Mutations in a minibinder directed at a DUF6634 family protein

The binder covered a surface of a Phyllobacteriaceae DUF6634 family protein made of exposed, largely hydrophobic strands, their adjoining loops and a helix near the C terminus.

Target sequence: GSLPEELAGVEPPILDRWAPAFGNNVFLVGLSTGHPKLIGENRLISTSELMLVSEDQTWARTLSRWYRLGREVSRTELDG

Starting 86-residue binder: SSLRFRISEGEEPDTYRIEIDDEVRELTREEVLELVRRALENDNFLLAHVLVVLFKRQRFGDFGEELASIVREYMRERGLPDFSFI

The two are predicted to dock like this:
């Protein structure tokens, strides 16, 4: 889908190697780059509650902010 | 199918149902501790992180904070970056 208007003039962090996690609410885990509060590249984070994900899974909105989504984490990346 | 994580209480006291993708296990408290330790030993930091966050956010007593302490100490001992567990 098209890029939401709220992204205009704002550079959202990228969340790569992401996956949904299901607790009291749904949130994303992944590797963040460009996060305003966790400086650095490929920093491991969990987001606030997930509100929206685009149909093509290229962006998401949490309670706190927008994220540009990269690649989903694969099962092999978890099999240790 | 997309990889996902879920936890809930198990059928017995101090047991937990842990779903990773299509795999479901019911683990005791000690087995969860071992799972986190093995994840760290295998450099599976995403798994260790999501388990800590899920246990903290579900508020299973103090267990989430106990897991966070184990992970934080492991990272500190090796000079690795700390995790965000909020």
């Amino acid at each position: 889908g098209s890029l939401p208007e709220e992204l205009a003039g704002v550079e959202p962090p990228i969340l790569d190697r992401w996956a949904p996690a299901f607790g009291n609410n749904v949130f994303l885990v992944g590797l963040s780059t460009g996060h305003p509060k966790l400086i650095g590249e490929n920093r491991l984070i969990s987001t606030s509650e997930l509100m929206l994900v685009s149909e093509d899974q290229t962006w998401a909105r949490t309670l706190s902010r927008w994220y540009r989504l990269g690649r989903e984490v694969s099962r092999t990346e978890l099999d240790g | 199918s997309s990889l996902r994580f879920r936890i809930s209480e198990g059928e017995e006291p101090d047991t937990y149902r842990i779903e990773i993708d299509d795999e479901v296990r019911e683990l005791t408290r000690e087995e969860v501790l071992e799972l986190v330790r093995r994840a760290l030993e295998n450099d599976n930091f995403l798994l260790a992180h999501v388990l800590v966050v899920l246990f903290k956010r579900q508020r299973f007593g103090d267990f989430g904070e106990e897991l966070a302490s184990i992970v934080r100490e492991y990272m500190r001992e090796r000079g690795l970056p700390d995790f965000s567990f909020i």

The binder laid its first strand along a target strand edge and its second helix across the neighboring face. All structures and binding outcomes were computational predictions, and none was measured. Each design was made from, and compared with, the best so far, called the baseline. Mutations always refer to the binder.

Design 1 was N44W/H49I. N44, in a loop, hydrogen-bonded to the backbone of target L78, while H49, in the second helix, lay against target L44 and I45 and hydrogen-bonded to I45 and S46. Predicted affinity fell sharply, and no reliable pose emerged. Lost hydrogen bonds or the bulk of tryptophan may have been responsible.

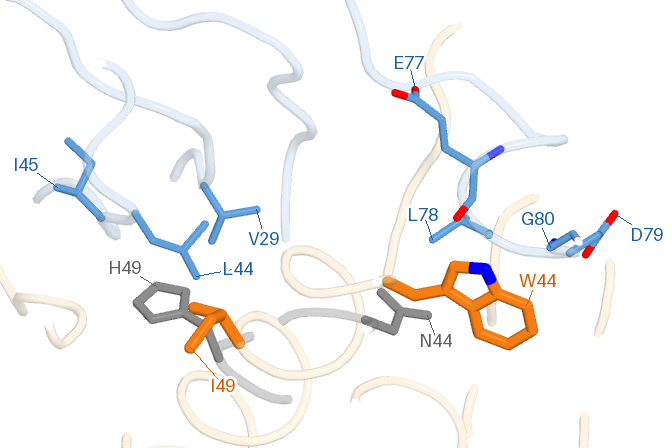
N44W/H49I near target L44, I45 and L78, with old side chains gray, new ones orange and target residues blue. The close-ups each come from a single predicted structure, whose polar contacts are dashed; some don't hold up in repeat predictions, and the text doesn't count them.

Design 2, H49F/R57E, replaced the same histidine and a second-helix arginine that touched target F27 and bonded to N24 and the T47 backbone. It was expected to be a weaker binder. F49 rested on target L44, I45 and S46 without the histidine's hydrogen bonds, and E57 lost the bond to T47. Either loss, or the charge reversal, could have mattered.

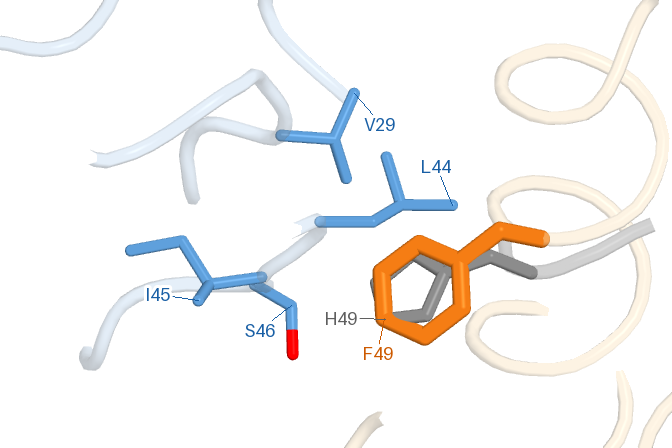
H49F beside target V29, L44, I45 and S46.

Design 3 introduced L3R/V53Y/Q58Y. Near the N terminus, L3 touched target V73, R75 and L78; in the second helix, V53 met target F27 and S46, and Q58 met G23 and N24. Predicted affinity decreased greatly, leaving the binder's placement uncertain. A charge on a hydrophobic patch and two bulky rings were all plausible liabilities.

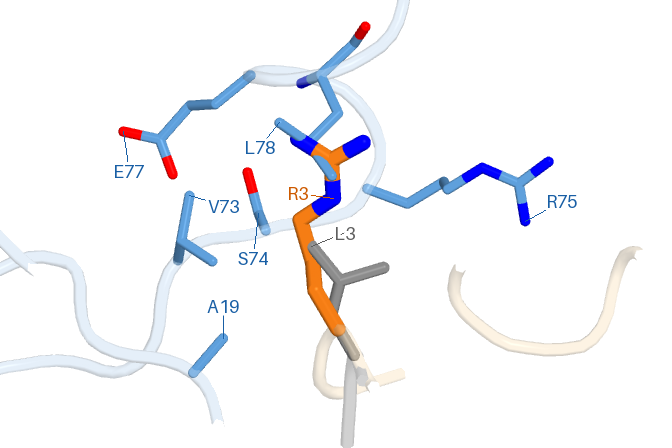
L3R, overlaid on the earlier pose, near target V73, R75 and L78.

In design 4, D21E/L54Y/F83Q, the original aspartate formed a salt bridge with target R75, the helical leucine contacted target A21 and F27, and the tail phenylalanine covered target L44. The combination was predicted to weaken binding severely and gave no dependable complex, perhaps because two hydrophobic contacts became more polar.

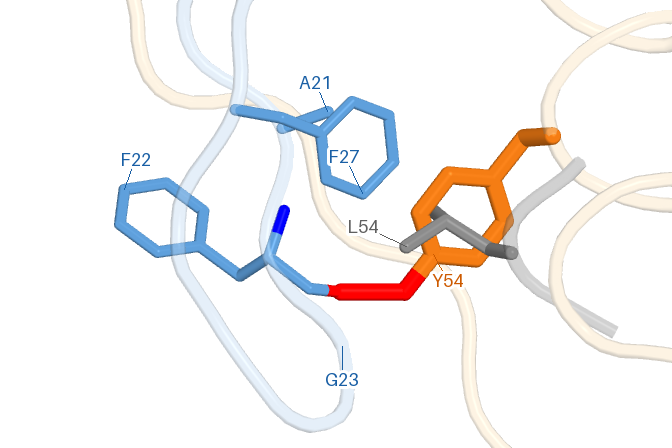
L54Y beside target A21, F22, G23 and F27.

Design 5, L3K/E23Q/H49V, changed L3 and H49 again, along with a third-strand glutamate paired with target R75. It was expected to be a much weaker binder and could not be placed reliably. Removing one negative charge and adding a positive one near target R75 may have contributed.

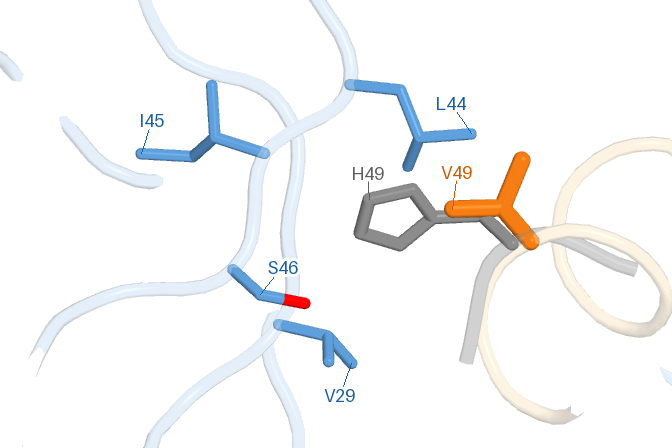
H49V, overlaid on the earlier pose, near target V29, L44, I45 and S46.

Design 6 carried D22G/F45L/A48V. The loop residue D22 grazed target R75; in the second helix, F45 grazed target L44 and A48 had no lasting contact. Predicted affinity was essentially unchanged, and the baseline was kept. L45 remained marginal, and neither G22 nor V48 engaged the target consistently, which probably explained the tolerance.

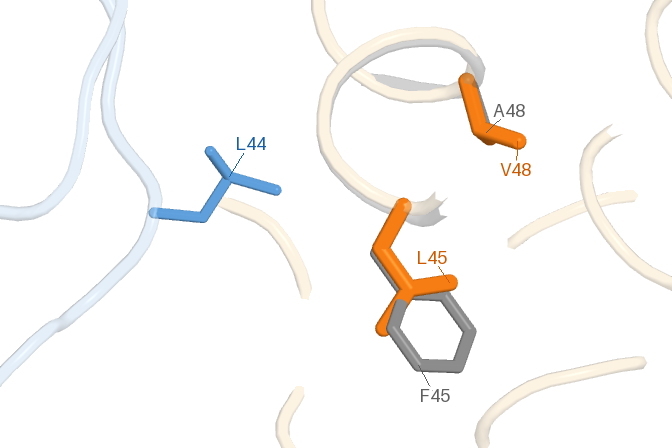
F45L/A48V with target L44.

Design 7 was F5W/F45Y/L46I. Besides the peripheral F45, it altered F5, which sat among target A19, A21, V29 and L78 while pairing its backbone with P20 and F22, and L46, which touched target V29, L44 and V73. Predicted affinity dropped steeply, with no credible pose. The shared hydrophobic patch may not have accommodated a larger ring or a β-branched side chain.

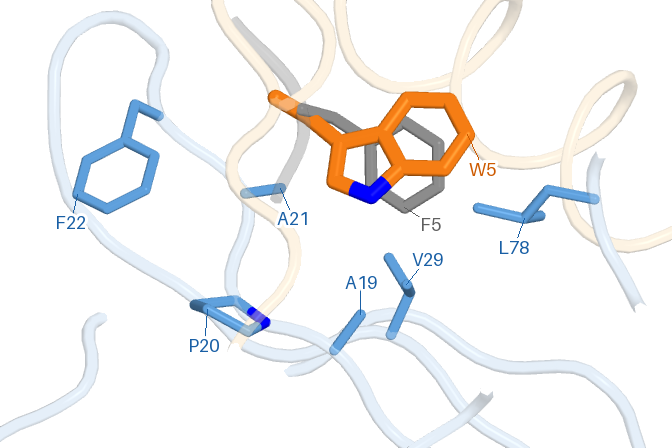
F5W among target A19, P20, A21, F22, V29 and L78.

Design 8, L3K/H49L/R57E, revisited the residues contacting target V73/L78, L44/I45 and N24/F27, respectively. It was predicted to weaken binding greatly. K3 still lay along target V73 and L78, but L49 made no hydrogen bonds, and E57 left target F27 and T47 while bonding to the N24 and N25 backbones. These losses, or the altered charges, may have outweighed the new bonds.

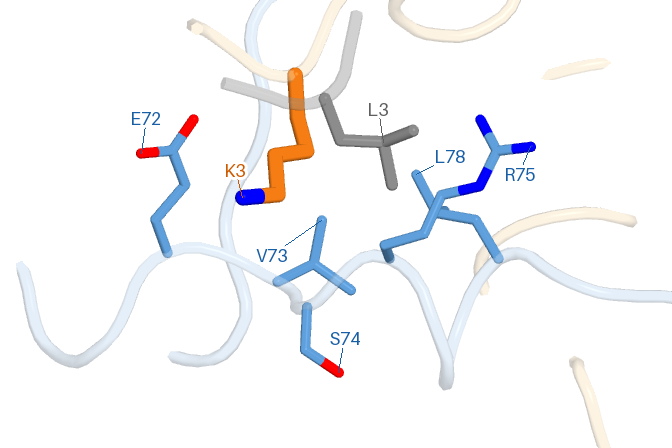
L3K beside target E72, V73, S74, R75 and L78.

Design 9 combined F45L/R57Q/P81A, changing the arginine on target F27 and two residues that only brushed target L44 and R43. Predicted affinity decreased. L45 and A81 stayed marginal, while Q57 held target N24 and F27 but not T47. Binder H49 also lost one bond to target S46, so the cost may have been spread across the interface.

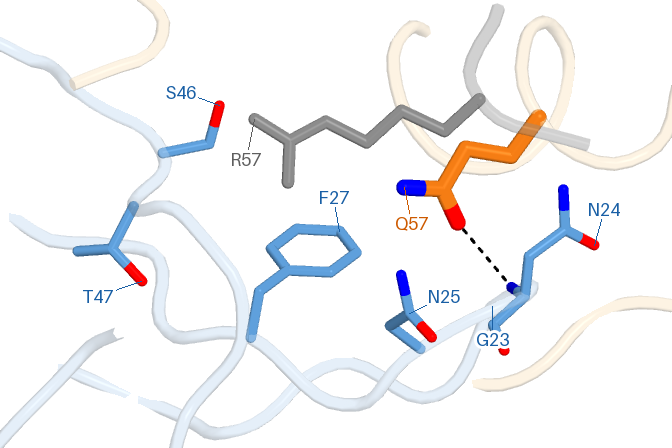
R57Q near target N24, N25, F27 and T47.

Design 10, H49F/I86Q, replaced the histidine bonded to target I45 and S46 and the terminal isoleucine, which lightly touched S46. It was expected to be a stronger binder and became the baseline. F49 spanned target V29, L44, I45 and S46, whereas Q86 only skimmed L38 and S46. Binder I7 also gained a backbone bond to target F22. Broader hydrophobic coverage plausibly helped, and the contrast with design 2 suggested that R57E had been costly there, although I86Q also differed.

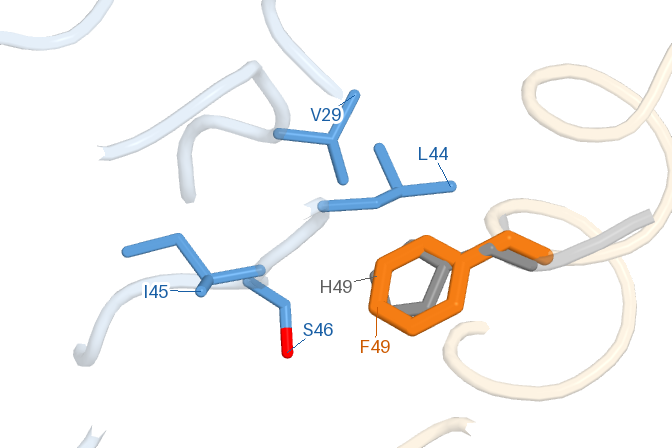
H49F with target V29, L44, I45 and S46.

Design 11 was R6L/F49P/L54F. R6 lay on target F22, F49 on the patch around target L44, and L54 on target A21 and F27. A large decrease in affinity was predicted, and no convincing pose remained. Proline probably disturbed the second helix, though the other mutations could also have hurt.

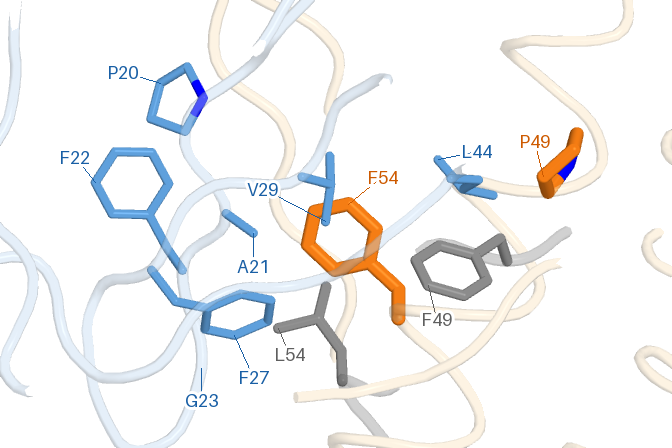
L54F/F49P near target A21, F27, V29 and L44.

Design 12 introduced V50A/V53A/Q58M along the second helix. V50 touched target V29, V53 touched F27 and S46, and Q58 contacted G23 and hydrogen-bonded to N24. Predicted affinity increased, making this the new baseline. The alanines still reached target V29 and F27, M58 lay on G23 and N24 without hydrogen bonds, and binder R57 gained bonds to target N24 and N25. Smaller side chains may have let the helix seat better, but no mutation was tested alone.

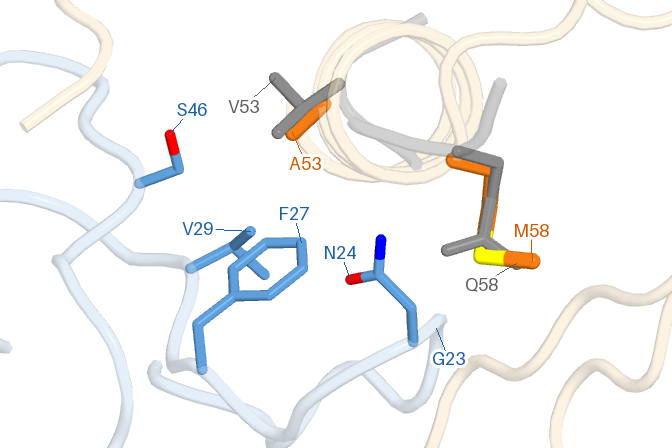
Q58M/V53A near target G23, N24, F27 and S46.

In design 13, R6E/D82E/F83L, the original residues contacted target F22, R43 and L44, respectively. The mutations were predicted to weaken binding. E6 and L83 kept their partners, but E82 disengaged, binder P81 left target R43, and binder S84 lost its backbone pairing with target L44. A loosened tail was a likely cause.

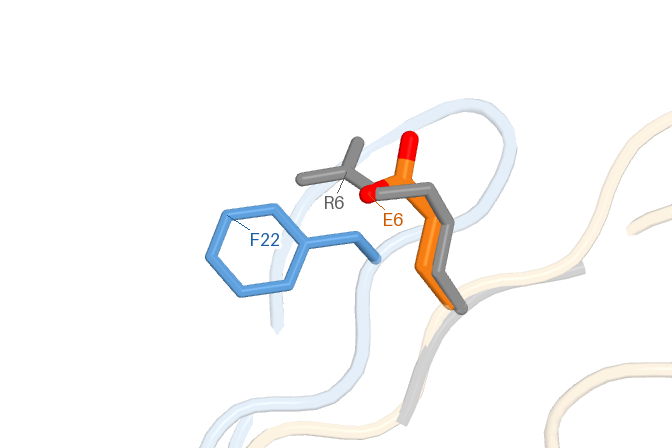
R6E beside target F22.

Design 14 was F45V/R57Q/R78K. F45 scarcely reached target L44, R57 touched target F27 and bonded to N24, N25 and T47, and R78, in the third helix, had no persistent contact. This was expected to be a stronger binder and was adopted as the baseline. V45 settled on target L44, and Q57 fitted against G23, N24 and F27, hydrogen-bonding to N24 and N25; K78 stayed off the interface. Because R57Q had accompanied a predicted decrease in design 9, any benefit from it probably depended on the surrounding residues.

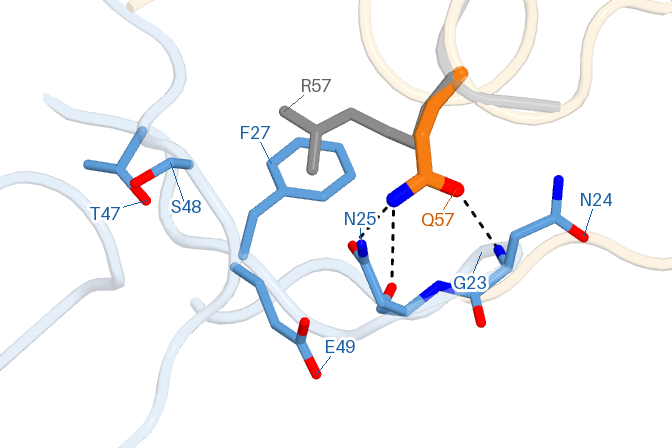
R57Q with target G23, N24, N25, F27 and T47.

Design 15, L46W/F49T, changed the leucine on target V29 and V73 and the phenylalanine spanning target V29, L44, I45 and S46. Predicted affinity decreased markedly. W46 reached further, to target R17, A19, L44 and L78, but T49 retained only L44, and binder N44, M75 and Q86 each lost a contact. The tryptophan may have crowded its neighbors while threonine left the patch underfilled.

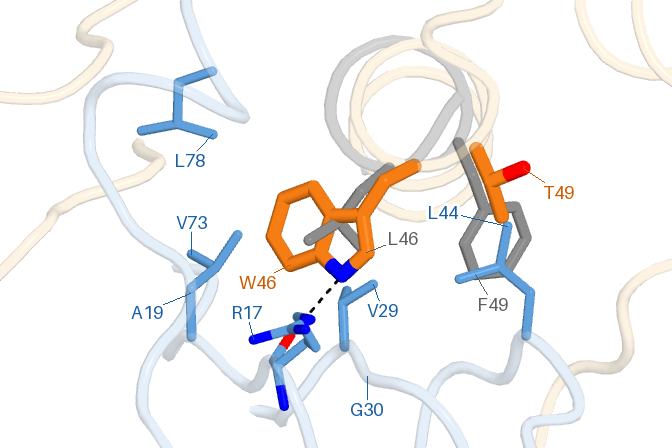
L46W/F49T near target R17, A19, V29, L44, V73 and L78.

Design 16, F49L/Q57N, shortened that phenylalanine and the glutamine bonded to target N24 and N25. Predicted affinity stayed about level, and the baseline stood. L49 covered target L44 and I45, while N57 kept F27 and bonds to N24 and N25. Preserving hydrophobic and amide character apparently sufficed, perhaps aided by a salt bridge between binder E23 and target R75.

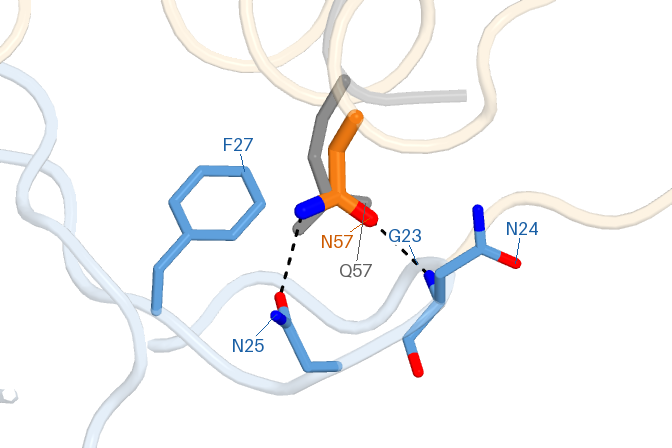
Q57N beside target G23, N24, N25 and F27.

Design 17 carried I7F/N44T/L47M. I7 paired its backbone with target F22, N44 bonded to the target L78 backbone, and L47 brushed L78. Weaker binding was predicted. F7 and M47 behaved like their predecessors, whereas T44 touched target L78 without the hydrogen bond, making that loss the likeliest explanation.

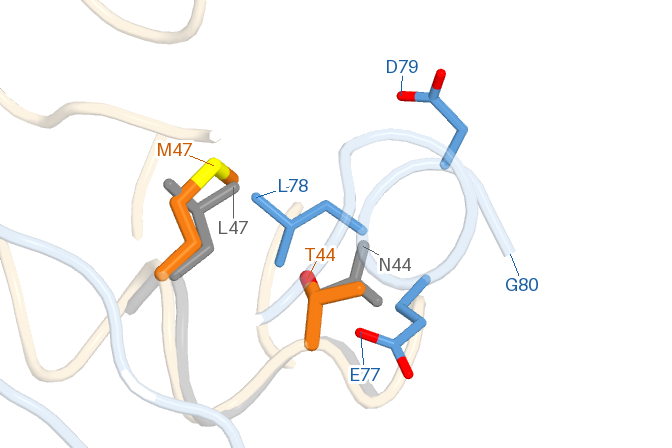
N44T/L47M near target E77, L78, D79 and G80.

Design 18, F49H/S84G, restored histidine in place of the ring over target V29 and L44 and changed a tail serine that touched target L38 and paired with the L44 and S46 backbones. It was expected to be a weaker binder. H49 regained backbone bonds to target I45 and S46, and G84 kept its pairing but lost L38. Binder Q86 left target H35 and I45. A more flexible tail or poorer hydrophobic packing may have been responsible.

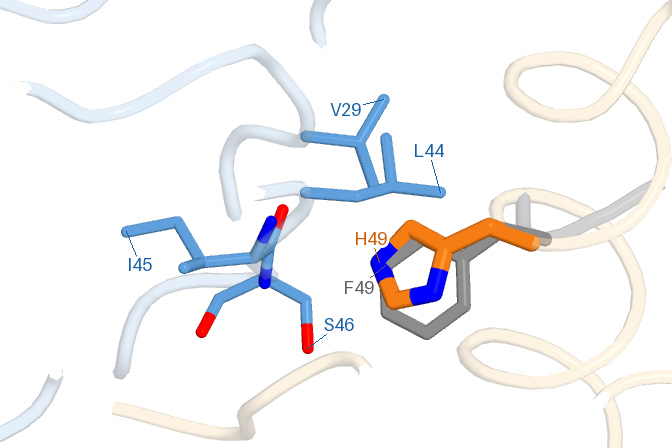
F49H beside target V29, L44, I45 and S46.

The best overall was design 14, carrying F45V/H49F/V50A/V53A/R57Q/Q58M/R78K/I86Q. It had a confidently modelled interface and was expected to be a much stronger binder than the starting design.

Final sequence: SSLRFRISEGEEPDTYRIEIDDEVRELTREEVLELVRRALENDNVLLAFALVALFKQMRFGDFGEELASIVREYMREKGLPDFSFQ

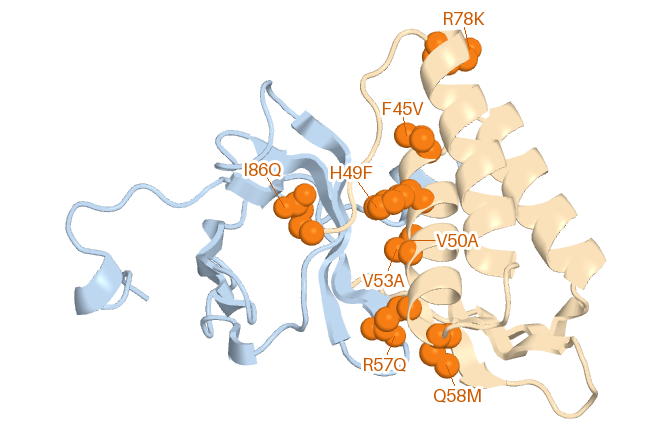
The final complex, with the target pale blue, the binder pale orange and side chains differing from the start shown as orange spheres.

The predictions favored a binder that paired its first strand with target P20 and F22 and covered the target's hydrophobic face with L3, F5, L46 and L54. They favored phenylalanine or leucine at binder position 49, with valine at 45, alanines at 50 and 53, and methionine at 58. At the rim, the preferred arrangement had an amide at 57 against target N24 and N25, N44 bonded to the target L78 backbone, acidic residues near target R75, and a tail paired with target L44 and S46.

The predictions disfavored designs with a positive charge at binder position 3, glutamate at 57, larger aromatics at 5, 46, 53 or 54, proline or β-branched residues at 49, or a disturbed tail. Because mutations always came in groups, each of these preferences remained an inference.